# Antibody mutants against a cyanobacterial nucleotidyl transferase domain protein

The target is a polymerase nucleotidyl transferase domain-containing protein from Cyanobacteriota: MLRWPEPHQVLRQVETWAAEQAARVPSLERVAVFGSYGRGQAGVGSDLDLLLIDAHASGSQQERLLLWPLERLPLSCDALVLTPAEHSALLAEGSRFAGELRRDVRWVWPRRS

The starting antibody Fv, with VH and VL each numbered sequentially: VH: QVQLQESGPGLVKPSETLSLTCTVSGFSDDSYAWHWVRQAPGKGLEWLGVIFFNEVTHYNTPFTSRLTISVDTSKNQFSLKLSSVTAADTAVYYCARFEPGEGFHWGQGTLVTVSS VL: EIVLTQSPDFQSVTPKEKVTITCRASQSVSKVLHWYQQKPDQSPKLLIKHASYSVSGIPSRFSGSGSGTDFTLTINSLEAEDAATYYCQQTYNFPFTFGQGTKLEIK

This is the structural model for those sequences.
């Protein structure tokens, strides 16, 4: 019997994963979910969409993703890895995607610090 | 400022368990990771392991059967237990705490000697 | 596990000279390589993070470079207080590992 994990359980696993990655890569500053998990609308078949803010990220998105072991997360996962400056610039755009991020981003790591 | 202090017996007999505590003073947040590192006299640094706020641990391969790292958040303490010690486990033991954006904060270290 | 090999193991140097210490990783660690200074009877102190990024409070004479498997720490004009042992550390993968250390002494 296939069983899709509860959304809150997935979010706790993202938080744990993020803490482990921050210990590996100290320039990691924040991790969020967006898409259906960010909106609180995740269900069976939902993918996990992550936003990682890494102060020292460089290169293409493909090159950046080699650093982050997304396969350890419980669901199929896509990630966007941005520097703080790139994140600010993206949010300042008038694009549809920028609007989506402004609405849907839910920060899961770090905890209230 | 966050400060870390190791404490425990300075002398442990062979085959017994080495037990150390790291006490954190100053501001602390459950999002941090807690590491143990050691340094044998005249030798280099050796990473032992880490515990995270949710008690997930990673241990260095040679220590997986002997090492336990635990945390007591009510006391702002985390601990190390290393079982079945030998003279090779004589070292200065450091606790260290990861701070996002700042990196590791190290304790002052405590020498543990394993001797009859 | 990722083995880090430093060169040299030991170097006796003259004040004001440029010093270079290398660290080679057994497999790529991208830029996730850090440099520490340790003086006798002291805890390690972080000098350079992520191969090349400065740390607040560290003199500008310390700099780092490299990516992948080959990394360099440079002390541009050595001062007497820089006599210490220097370690590279990778945190790219668990278990984290340190190089064996490079001891610098002043002539």
């Amino acid at each position: 019997m296939l069983r899709w994990p509860e959304p809150h359980q997935v979010l706790r696993q993202v938080e744990t994963w993020a803490a482990e990655q921050a210990a590996r890569v100290p320039s990691l500053e924040r991790v969020a979910v967006f898409g259906s998990y960010g909106r609180g609308q995740a269900g069976v078949g939902s993918d996990l969409d992550l936003l990682l803010i890494d102060a020292h990220a460089s290169g293409s998105q493909q090159e950046r993703l080699l650093l982050w072991p997304l396969e350890r997360l419980p669901l199929s996962c896509d990630a966007l890895v941005l520097t703080p400056a790139e994140h600010s610039a993206l949010l300042a755009e008038g694009s549809r995607f920028a609007g989506e991020l402004r609405r849907d981003v839910r920060w899961v790591w770090p905890r209230r610090s | 400022q966050v400060q870390l202090q190791e404490s425990g017996p300075g002398l442990v007999k062979p085959s017994e368990t080495l037990s150390l505590t790291c006490t954190v003073s100053g501001f602390s947040d459950d999002s941090y990771a807690w590491h143990w590192v050691r340094q044998a006299p005249g030798k280099g640094l050796e990473w032992l392991g880490v515990i995270f706020f949710n008690e997930v641990t990673h241990y260095n391969t040679p220590f997986t059967s002997r090492l336990t790292i635990s945390v007591d958040t009510s006391k702002n303490q985390f601990s190390l237990k290393l079982s079945s010690v030998t003279a090779a486990d004589t070292a200065v033991y450091y606790c260290a705490r990861f701070e996002p954006g700042e990196g590791f904060h190290w304790g002052q270290g405590t020498l543990v000697t394993v001797s009859s | 596990e990722i083995v880090l090999t430093q060169s040299p193991d030991f170097q006796s140097v003259t004040p004001k000279e440029k010093v270079t210490i290398t660290c080679r990783a057994s497999q790529s660690v991208s830029k996730v390589l850090h440099w520490y200074q340790q003086k006798p009877d002291q805890s390690p102190k972080l000098l350079i993070k992520h191969a090349s990024y400065s740390v607040s409070g560290i003199p500008s004479r310390f700099s780092g470079s490299g990516s992948g498997t080959d990394f360099t720490l440079t002390i541009n004009s050595l001062e007497a207080e820089d006599a210490a042992t220097y370690y590279c550390q990778q945190t790219y993968n668990f278990p984290f590992t340190f190089g064996q250390g490079t001891k610098l002494e002043i002539k």

All structures and outcomes here are computed predictions, and none is a laboratory measurement.

## VH CDR1 and VL CDR3

VH Ser31 hydrogen-bonds to the backbone of target Arg111. Is binding diminished in the VH S31R mutant?

Yes, predicted binding is greatly diminished relative to the template, the best design so far, which here is the starting Fv. The mutant has no reliable placement on the target. Arginine is probably too long to reproduce serine's close approach to the backbone.

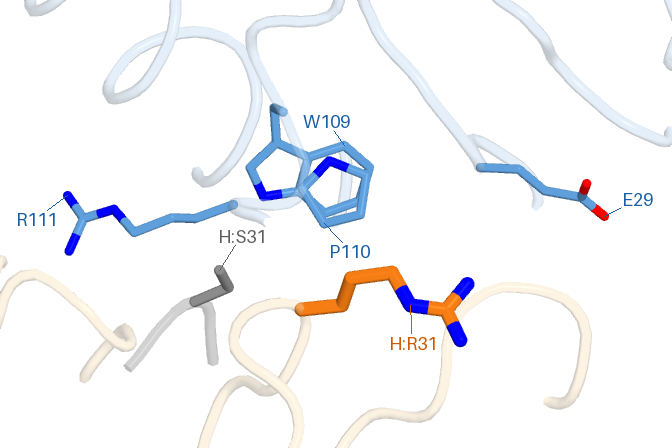
VH S31R beside target Trp109, Pro110 and Arg111, with the old side chain gray, the new one orange and target residues blue. The close-ups each come from a single predicted structure, whose polar contacts are dashed; the text follows the consensus of the predictions, so the two can differ.

VL Thr91 rests against target Arg24 and hydrogen-bonds to its backbone. Does VL T91N cost anything in binding?

Yes, much of the predicted binding is lost, and the template stays. The new contacts are uncertain. Asparagine can also form hydrogen bonds, but it may lack the compact shape that lets threonine bond and pack at once.

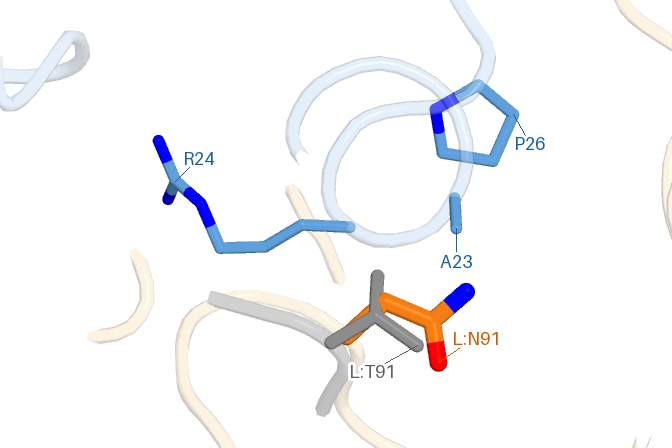
VL T91N with target Ala23, Arg24 and Pro26.

VH Asp29 only grazes target Arg111, Arg112 and Ser113. Is VH D29I positive, negative or null for affinity?

Negative, the prediction says, so the mutation is dropped. No dependable binding geometry emerges, and such slight original contacts explain little. This peripheral position may prefer a polar side chain.

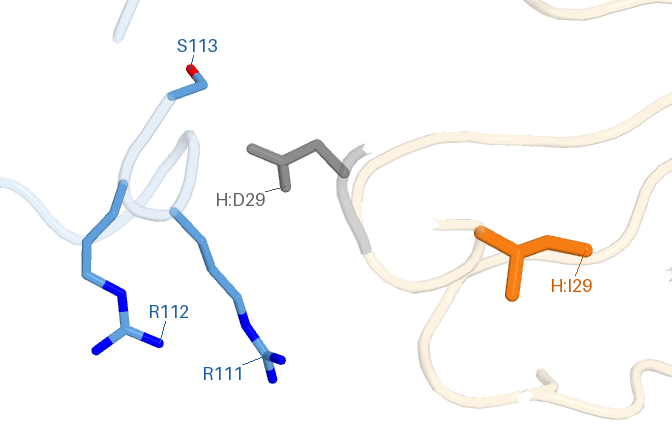
VH D29I, overlaid on the template's pose, near target Arg111, Arg112 and Ser113.

## Along the target helix and around target Arg111

VH Val56 brushes target Thr16 and Glu20, while VL Phe94 lies against target Arg24. What should we expect from VH V56R/VL F94T?

Expect much weaker binding; neither mutation is kept. The mutant cannot be placed with confidence. Threonine may give up the broad ring surface that suits target Arg24, though the new VH arginine could also be responsible.

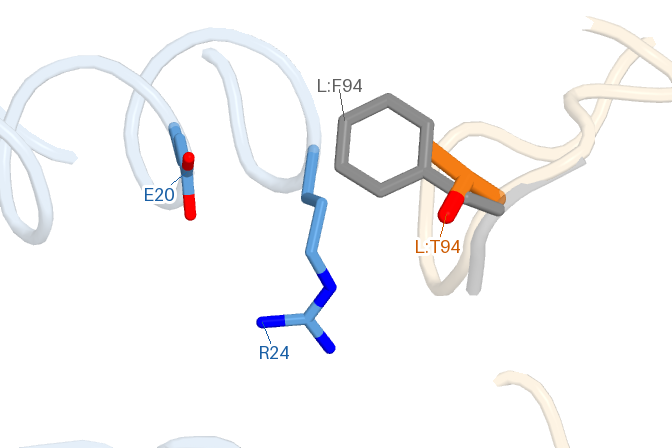
VL F94T, overlaid on the template's pose, with target Glu20 and Arg24.

If VH S31Y replaced the serine that bonds to the backbone of target Arg111, would the antibody lose grip?

Yes, its modelled grip loosens greatly, and serine stays. Where the tyrosine would settle is unclear. It retains a hydroxyl but holds it much farther out, so, as with arginine, size is a plausible problem.

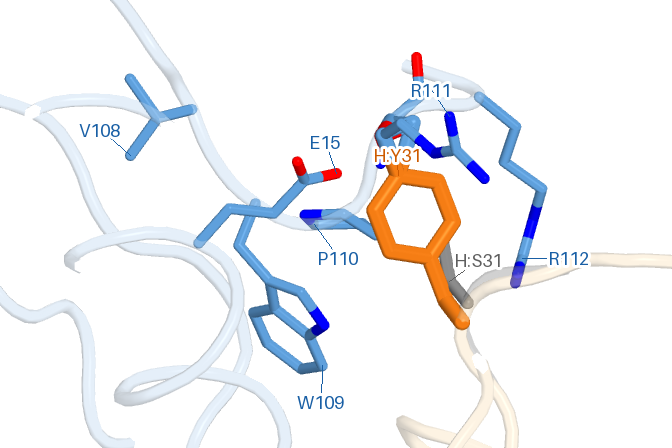
VH S31Y with target Glu15 and the stretch from Val108 to Arg112.

How does binding shift, if at all, when VL T91L replaces the threonine that bonds to and packs against target Arg24?

Predicted binding shifts sharply downward, leaving the template unchanged. There are no trustworthy new contacts to inspect, but leucine's side chain cannot form a hydrogen bond. Together with the asparagine mutant, this suggests a need for both small size and a hydroxyl.

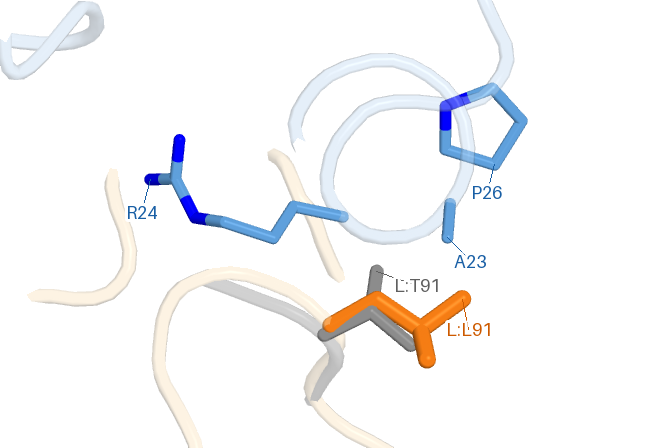
VL T91L, overlaid on the template's pose, beside target Ala23, Arg24 and Pro26.

VH Phe53 packs against target Glu15, Ala19 and Arg111. Is binding diminished in the VH F53E mutant?

Yes, computed binding is severely diminished, so phenylalanine remains. The bound arrangement is uncertain. Glutamate probably sacrifices the ring's packing, and its charge may be repelled by target Glu15.

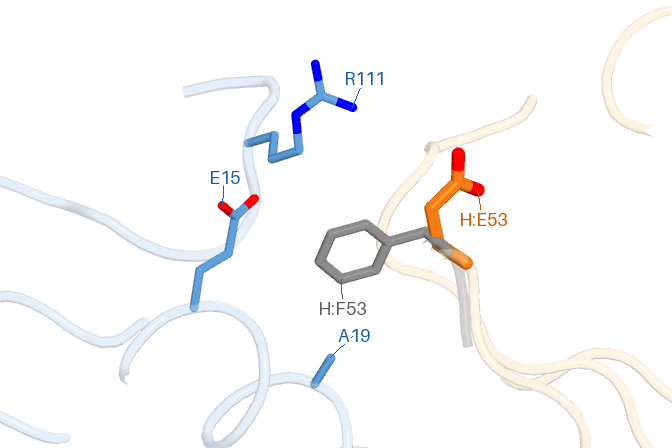
VH F53E among target Glu15, Ala19 and Arg111.

VH Ser31 bonds to the backbone of target Arg111, and VL Phe94 covers target Arg24. Does VH S31G/VL F94T cost any binding?

Yes, the predicted cost is large, and the pair is set aside. The mutant finds no convincing position. Glycine removes a hydroxyl and may loosen the loop, while threonine removes a ring. Both mutants containing VL F94T fare badly, but neither isolates its effect.

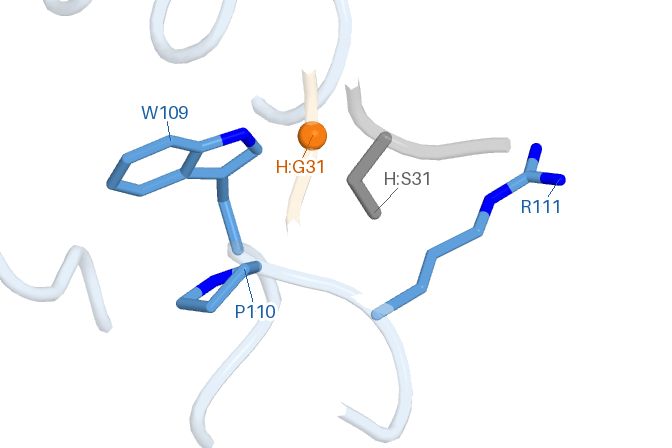
VH S31G, overlaid on the template's pose, with target Trp109, Pro110 and Arg111.

## The CDR2 loops

VH Val56 lightly touches target Thr16 and Glu20, and VL Tyr53 leans on target His56. Does VH V56W/VL Y53F rate as positive, negative or null for affinity?

Strongly negative in the prediction, so the template stands. The contacts cannot be read reliably. Tryptophan may crowd the target helix, or the tyrosine hydroxyl may matter; the double mutant cannot separate these possibilities.

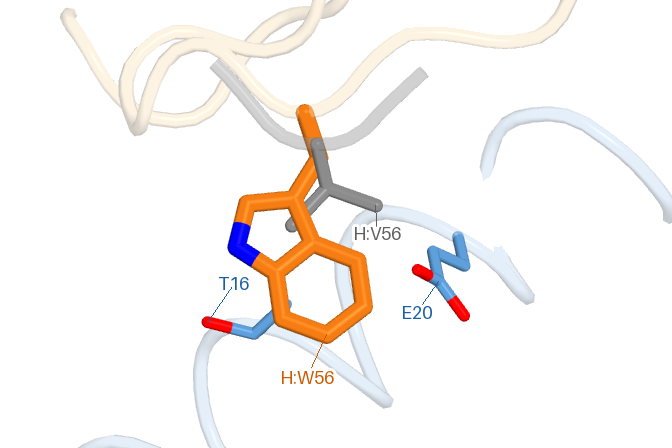
VH V56W next to target Thr16 and Glu20.

VH Phe52 lies across Ala19, Glu20 and Ala23 of the target helix. What would you expect from VH F52R?

Expect far weaker binding, with phenylalanine staying in the template. Arginine could in principle pair with target Glu20, but no credible complex emerges. The two target alanines likely offer a shallow nonpolar patch better suited to a ring than a charge.

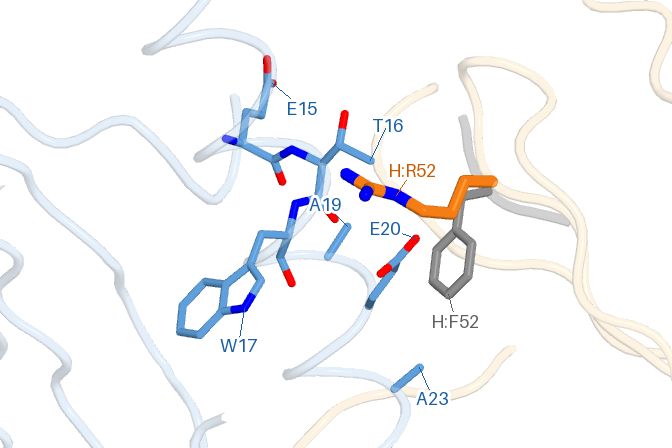
VH F52R, overlaid on the template's pose, with target residues including Ala19, Glu20 and Ala23.

If VH F53K replaced the ring that meets target Glu15, Ala19 and Arg111, would the antibody lose grip?

Yes, its predicted grip is much looser, and lysine is not adopted. The new contacts are unresolved. Since both charges do poorly here, nonpolar packing probably matters more than matching either charged target neighbor.

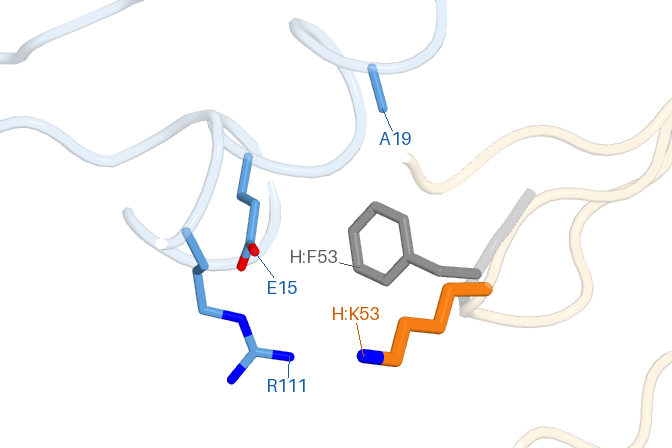
VH F53K among target Glu15, Ala19 and Arg111.

## The VH side of target Glu20 and Ala23

VH Phe104, in CDR3, makes no consistent contact with the target. How does binding shift, if at all, with VH F104Y?

Predicted binding shifts upward, and this mutant becomes the template. VH Tyr104 hydrogen-bonds to the backbone of target Ala23. The added hydroxyl likely explains the gain, supplying a polar contact while preserving the ring.

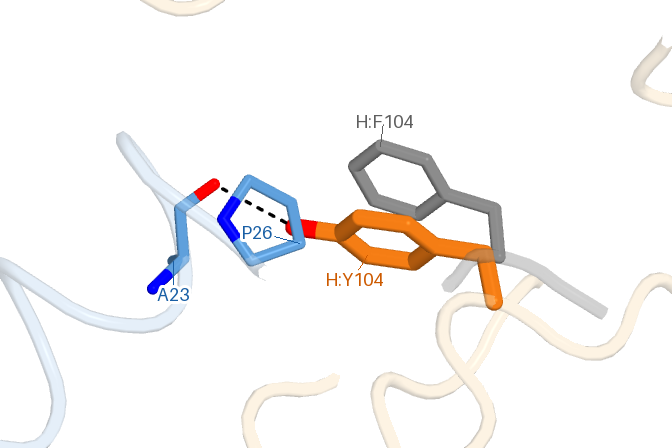
VH F104Y with target Ala23 and Pro26.

In this template, VH Asp29 skims target Pro110 and Arg111, and VH His58 hydrogen-bonds to target Glu20. Is binding diminished in the VH D29K/H58K mutant?

No, modelled binding is enhanced, and both mutations join the template. VH Lys29 just reaches target Ser113, while VH Lys58 lies against target Glu20. A positive charge near that glutamate plausibly helps, but neither mutation can be credited alone.

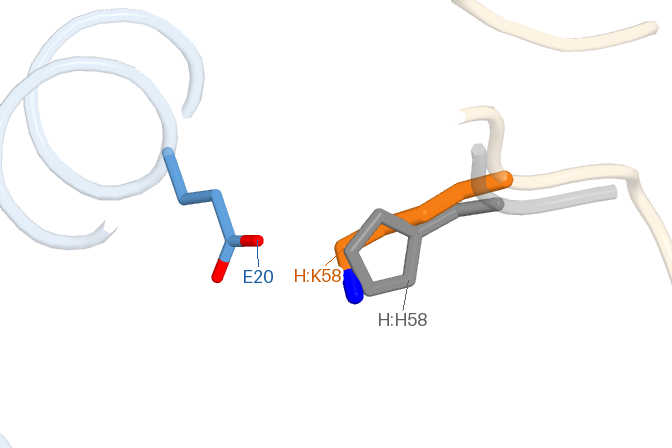
VH H58K beside target Glu20.

With VH Lys58 resting against target Glu20, does VH K58M cost anything?

Yes, some predicted binding is lost, so lysine is retained. Methionine still packs against target Glu20, which suggests that lysine's charge contributes something that contact alone does not.

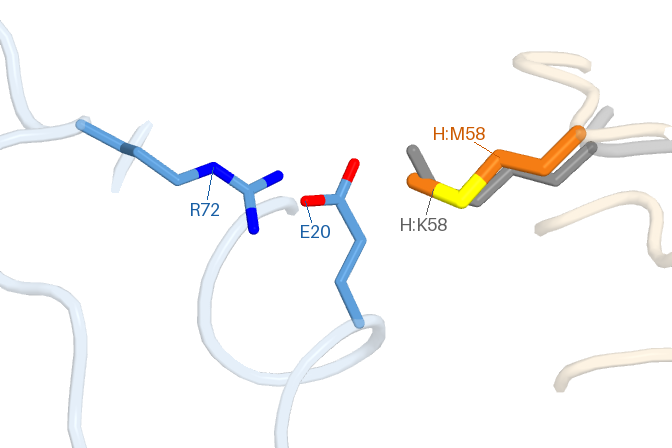
VH K58M with target Glu20 and Arg72.

VH Ala33, in CDR1, makes only glancing contact with target Ala23. Is VH A33I positive, negative or null for affinity?

Positive, as computed, and the mutation is carried forward. VH Ile33 packs against target Ala19, Ala23 and Trp109, probably filling a nonpolar gap that alanine leaves open. Nearby contacts also change: VH Lys58 gains a salt bridge with target Glu20, and VH Asp30 moves its packing from target Arg111 to Arg112. VH Phe98 and Pro100 lose their packing against target Trp109.

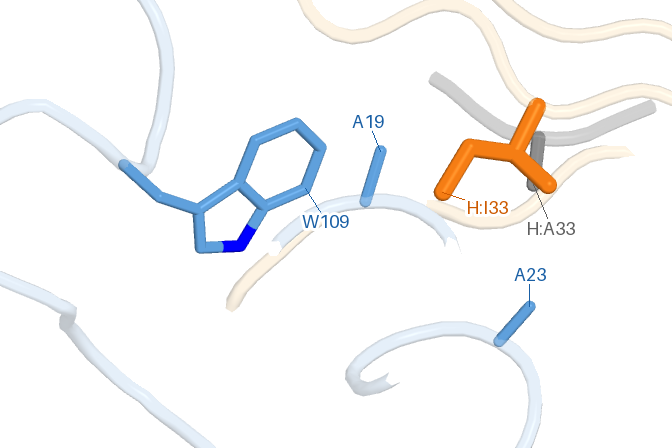
VH A33I with target Ala19, Ala23 and Trp109.

## The whole interface

The best design carries VH D29K/A33I/H58K/F104Y. Its interface is confidently modelled, and it is predicted to bind far better than the starting Fv.

Its sequence is: VH: QVQLQESGPGLVKPSETLSLTCTVSGFSKDSYIWHWVRQAPGKGLEWLGVIFFNEVTKYNTPFTSRLTISVDTSKNQFSLKLSSVTAADTAVYYCARFEPGEGYHWGQGTLVTVSS VL: EIVLTQSPDFQSVTPKEKVTITCRASQSVSKVLHWYQQKPDQSPKLLIKHASYSVSGIPSRFSGSGSGTDFTLTINSLEAEDAATYYCQQTYNFPFTFGQGTKLEIK

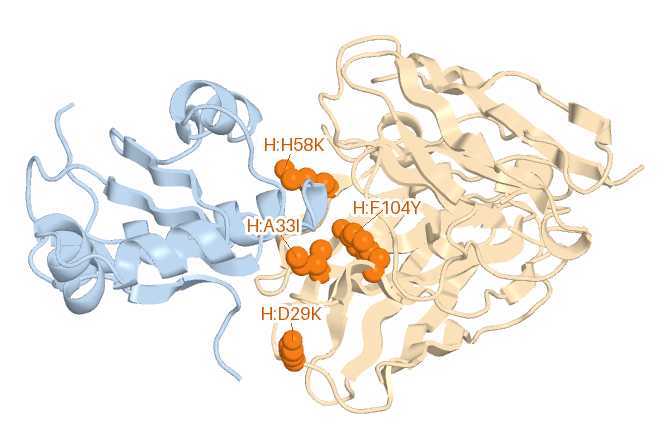
The final complex, with the target pale blue, the binder pale orange and side chains that differ from the start as orange spheres.

What does this target want from a binder?

The predictions favor nonpolar cover over target Ala19, Ala23 and Trp109, provided by rings at VH 52 and 53 and isoleucine at VH 33. Around that patch, they favor hydroxyls that reach the target backbone, from VH Tyr104 to target Ala23 and from VL Thr91 to target Arg24. They also favor lysine at VH 58, facing target Glu20. Serine remains the preferred residue at VH 31, where it ends up against target Trp109. VL Phe94 and Phe96 pack against target Arg24 and seem worth preserving, though neither is tested alone.

The predictions disfavor charges at VH 52 or 53, bulky residues at VH 31, larger replacements for VL Thr91, isoleucine at VH 29 and methionine at VH 58. Large side chains at VH 56 also look risky, although that evidence comes only from double mutants.